# Designing a minibinder against a YciI family protein

Our target is a YciI family protein from Corynebacterium massiliense.

Target sequence: MTYFVVSYSYRADNPRLDALLSQHDAYVRELASAGHIVAAGPLTDSAGGTLIIVKLPADTSAADTPAGVLELLADDPLIKAGVVTQRCVRRWEPAQL

Starting binder sequence: MVLISKKEFRKLILRLAEAYPGAEVTLNANSLQIKVGEDPAFLLEFKFENEDEVFVVPKKGPNGKDKKAFEEFIEKVKEAIEELRQ

Every structure and binding effect we discuss comes from computation, and none has been measured.

## 1. Positions 14 and 18

We begin with two replacements in the binder's first helix, L to V at position 14 and E to S at position 18. The pair is computed to be strongly unfavorable. L14 rests against target A67, L70 and E71, while the shorter valine reaches only E71. Serine gives up the contact with target A62, and binder A17 loses target P66. Despite a new backbone hydrogen bond from binder A29 to target T85, the helix appears less well seated. We keep the starting design.

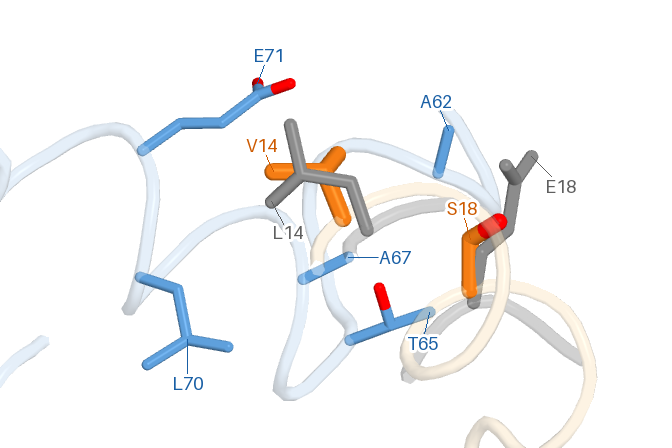
L to V at 14 and E to S at 18 near target A62, A67, L70 and E71, with old side chains gray, new ones orange and target residues blue. Throughout, dashed lines are the polar contacts of just the one model drawn; the discussion ignores those that don't recur across predictions.

## 2. Position 40

Next comes P to S at position 40, in the binder's fourth strand. This design is more likely to bind, by the model, and becomes the running best. Neither residue holds a contact with the target, and binder E24 actually loses its salt bridge to target R90, so the contacts don't explain the gain.

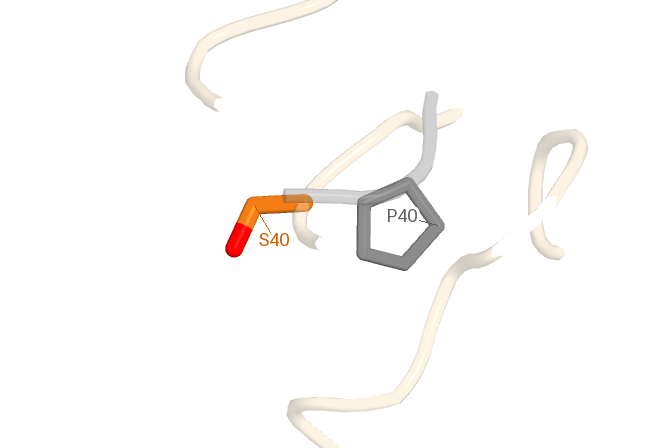
P to S at 40, with no target residue near enough to draw.

## 3. Position 25

In the second strand, we try V to W at position 25, which is predicted to be severely damaging. Valine touches target P66 and makes a backbone hydrogen bond to target V89. Tryptophan keeps both and extends to target A67 and L70. But binder A17 loses P66 and A67, and binder L14 loses target E71. The large ring probably crowds out the binder's own helix.

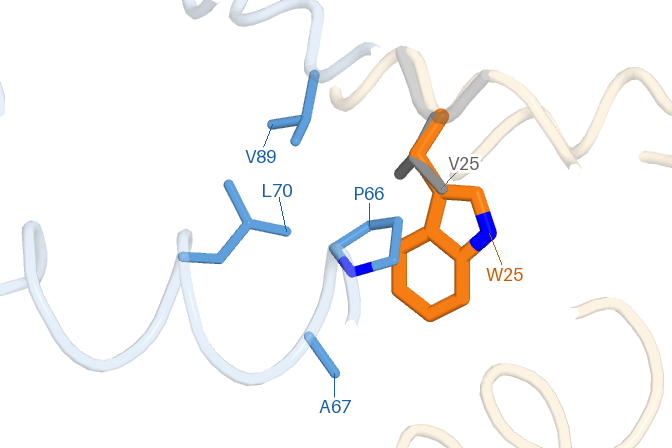
V to W at 25 beside target P66, A67, L70 and V89.

## 4. Positions 18 and 25

Now take E to L at position 18 with V to A at position 25. By the model, this binder is far less likely to bind. Where E18 met target A62 and V25 met target P66 and V89, we now have no reliable placement at all. This design alone cannot tell us which replacement is responsible.

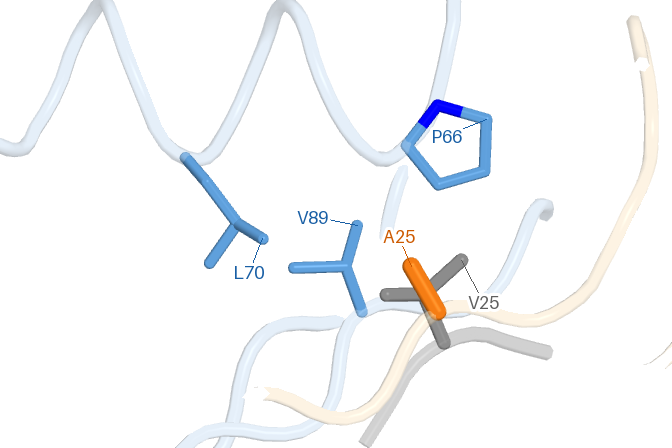
V to A at 25, with target P66, L70 and V89.

## 5. Position 14

On its own, L to W at position 14 is expected to reduce affinity. Tryptophan retains target A67 and E71 but trades L70 for G68. A flat ring seems a poor substitute for the nonpolar fit of one leucine against another.

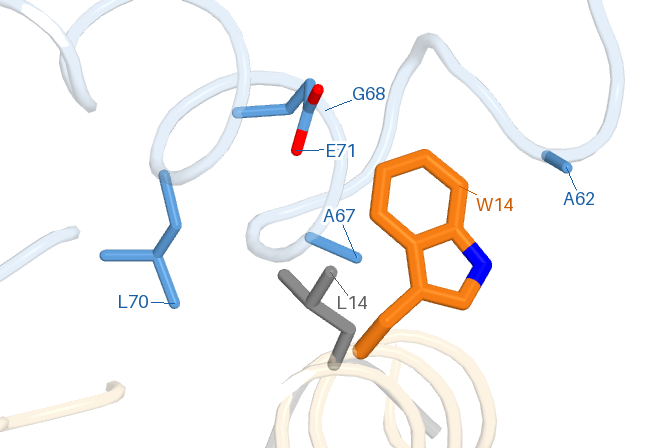
L to W at 14 near target A67, G68, L70 and E71.

## 6. Position 26

The replacement T to F at position 26 is computed to be unfavorable. Threonine lies against target Q86; phenylalanine adds target C88, and binder E24 recovers its salt bridge. The added contacts don't account for the loss, though threonine, branched close to the backbone, may suit this strand better.

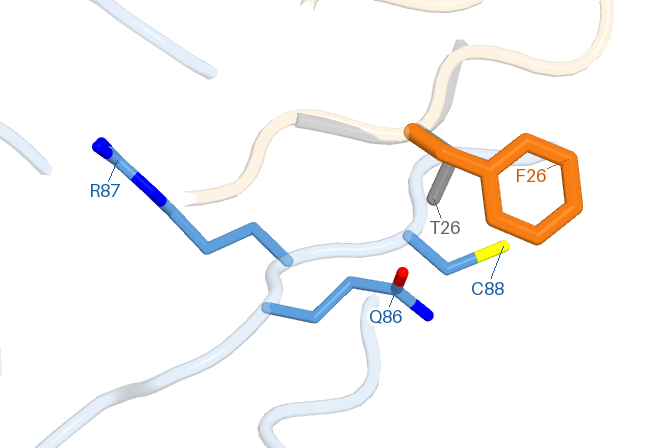
T to F at 26 alongside target Q86, R87 and C88.

## 7. Position 25

Here we make V to A at position 25 alone. It is predicted to be highly damaging, and again the binder cannot be placed with confidence. This replacement would therefore suffice to explain design 4. Alanine probably leaves a gap against target P66, and it favors a strand less than valine does.

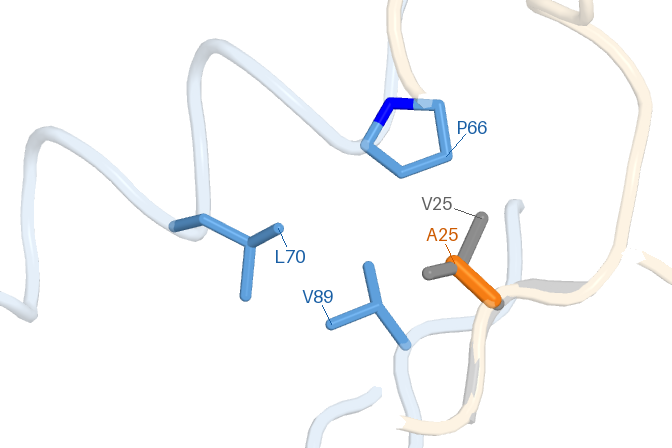
V to A at 25, shown with target P66, L70 and V89.

## 8. Positions 14 and 16

We pair L to I at position 14 with L to I at position 16, and the model finds binding less likely. Position 16 stays off the target. I14, like valine earlier, keeps only target E71, and binder A17 again loses target P66. Isoleucine is the same size as leucine, so shape may matter here, although I16 could contribute.

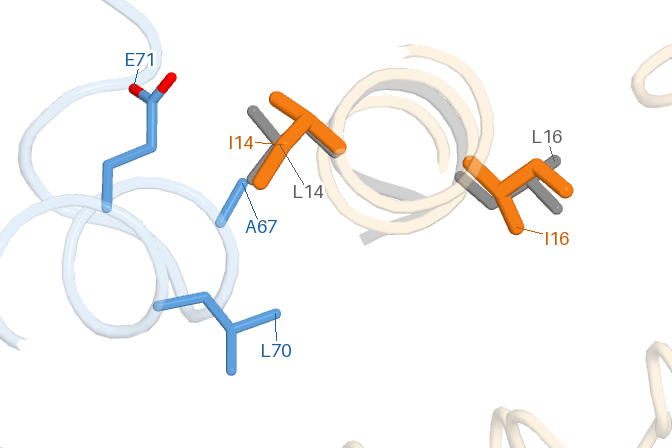
L to I at 14 and 16, with target A67, L70 and E71.

## 9. Positions 22 and 82

This design combines G to K at position 22, in a loop, with E to K at position 82, in the second helix. Together they are expected to enhance affinity, giving a new running best. Glycine had no lasting contact, whereas K22 lies against target R91, and binder E24 regains its salt bridge to target R90. Lysine's long hydrocarbon stem may offset the repulsion between positive charges. Position 82 stays clear of the target, but we cannot divide the credit.

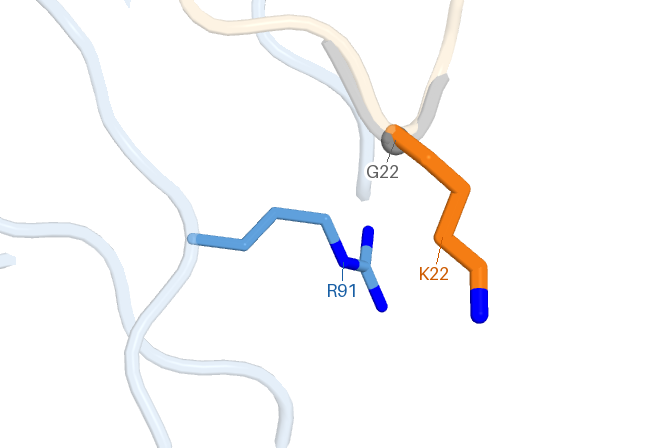
G to K at 22 next to target R91.

## 10. Positions 17 and 23

With A to I at position 17 and A to K at position 23, the computed effect is very unfavorable. A17 had nestled against target P66 and A67, and A23 had grazed target P66 and V89. Now no dependable bound arrangement emerges. Either larger side chain could be too much for the space.

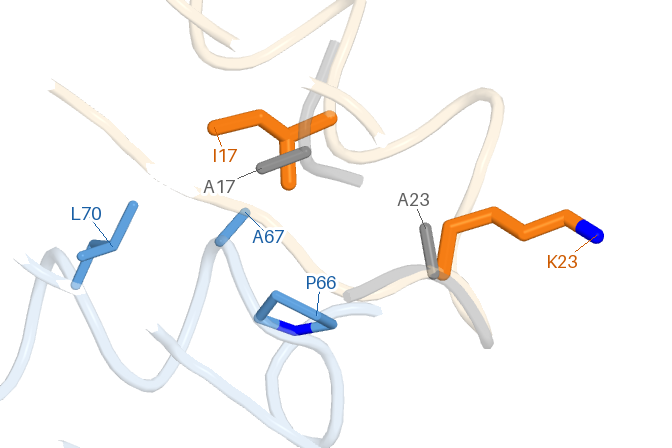
A to I at 17 and A to K at 23 near target P66, A67 and L70.

## 11. Positions 14 and 24

We turn to L to Y at position 14 and E to Q at position 24, a pair predicted to be damaging. Tyrosine keeps target L70 but loses A67 and E71. Glutamine still touches target C88 and R90, with a neutral hydrogen bond to R90 in place of the salt bridge. Either change could be costly.

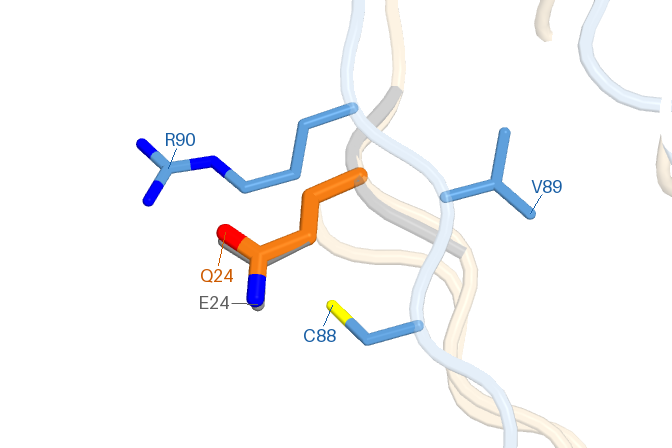
E to Q at 24 beside target C88, V89 and R90.

## 12. Positions 7, 9 and 80

Three replacements fall in the binder's helices: K to E at position 7, F to L at position 9 and A to S at position 80. The combination is predicted to be advantageous and becomes the running best. None of these positions engages the target before or after, so any benefit is presumably indirect, perhaps through the binder's fold or charge.

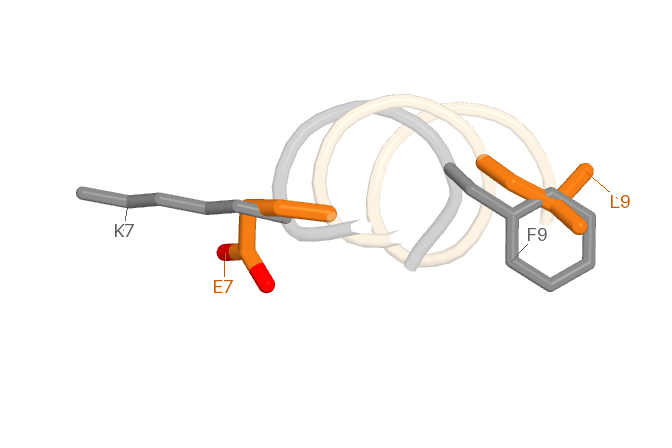
K to E at 7 and F to L at 9, with no target residue within drawing range.

## 13. Positions 27, 59 and 63

Consider L to I at position 27, K to E at position 59 and N to G at position 63. These are predicted to be tolerated, with no clear gain. I27 preserves the backbone hydrogen bond to target R87 and adds contact with target L70, while binder N28 gains a hydrogen bond to target Q86. Positions 59 and 63 remain outside the interface. The running best stands.

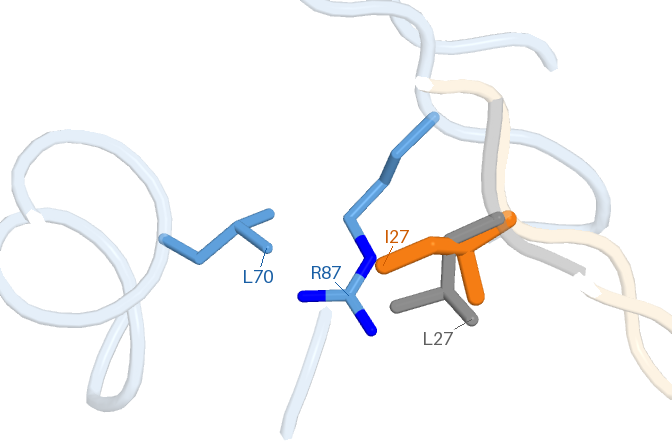
L to I at 27, with target L70 and R87.

## 14. Position 18

Alone, E to A at position 18 is computed to be about neutral, so we retain glutamate. Its contact with target A62 fades to a light brush of A62, T65 and A67. That contact seems dispensable, which points suspicion in design 1 toward V14, though serine is never tested alone.

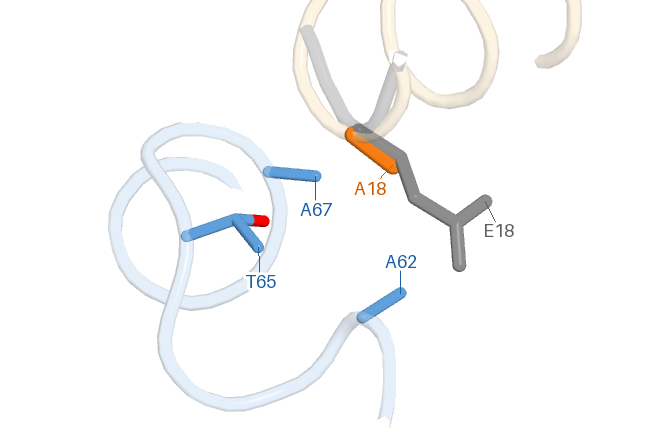
E to A at 18 near target A62, T65 and A67.

## 15. Positions 17, 24 and 25

We combine A to F at position 17, E to Q at position 24 and V to A at position 25. This is expected to reduce affinity sharply. F17 keeps target P66 and A67 and reaches L70, but Q24 lacks the salt bridge to target R90. A25 holds its backbone bond to target V89 while losing P66. A larger neighbor apparently cannot make up for the missing valine, at least in this combination.

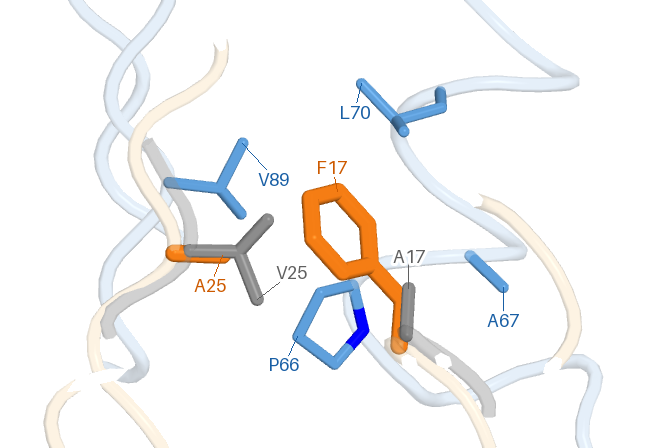
A to F at 17 and V to A at 25, with target P66, A67, L70 and V89.

## 16. Positions 27 and 49

The pair L to I at position 27 and E to A at position 49 leaves the binder about as likely to bind, by the model. Isoleucine again adds target L70 and keeps the backbone bond to target R87, while position 49 makes no lasting contact. Neither replacement is carried forward.

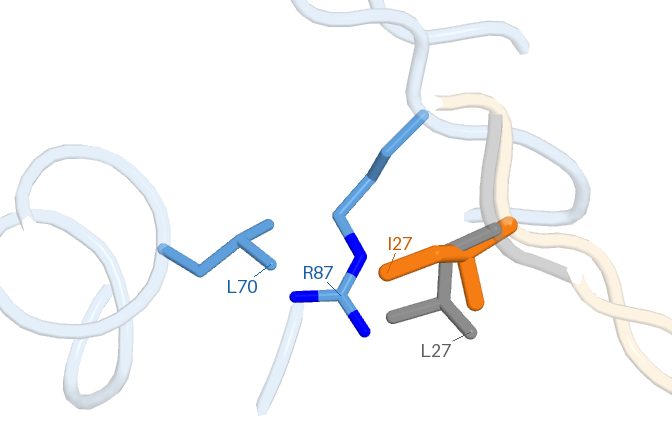
L to I at 27, drawn with target L70 and R87.

## What the predictions favor

The best overall is design 12, which carries the replacements from designs 2, 9 and 12 and is far more likely to bind than the start, by the model.

Final binder sequence: MVLISKEELRKLILRLAEAYPKAEVTLNANSLQIKVGEDSAFLLEFKFENEDEVFVVPKKGPNGKDKKAFEEFIEKVKESIKELRQ

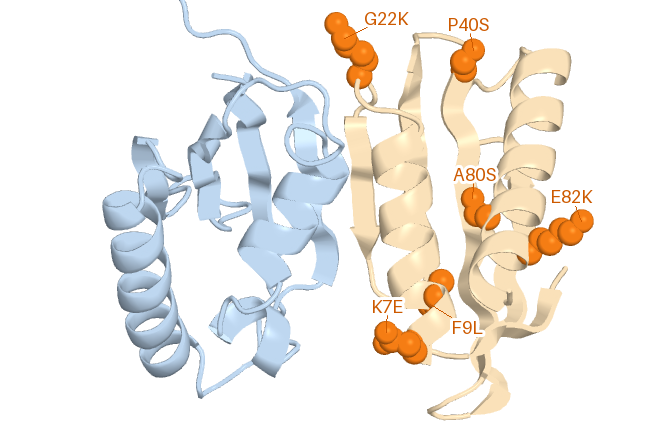
The whole final complex, with the target pale blue, the binder pale orange and side chains that differ from the start as orange spheres.

The predictions favor a binder that pairs a strand with the target's strand and lays a helix against the target's helix. Binder V25 and L27 supply backbone hydrogen bonds to target V89 and R87. Position 25 wants valine's middling size against target P66, while 27 accepts leucine or isoleucine. Threonine is preferred to phenylalanine at 26, beside target Q86, and E24 offers a negative charge to target R90, although that salt bridge comes and goes.

On the binder's helix, leucine at 14 spans target A67, L70 and E71 as no tested alternative does. Alanine is the safest choice at 17, though larger residues appear only alongside other replacements, and 18 tolerates alanine. In the loop, binder P21 touches target T65 and makes a backbone hydrogen bond to target R91, which K22 also meets.

So avoid shrinking V25, and avoid aromatic bulk at 14, 25 and 26. Extra contacts alone do not promise better predicted binding, and every improved design here preserves this core while changing residues at its edge or away from it.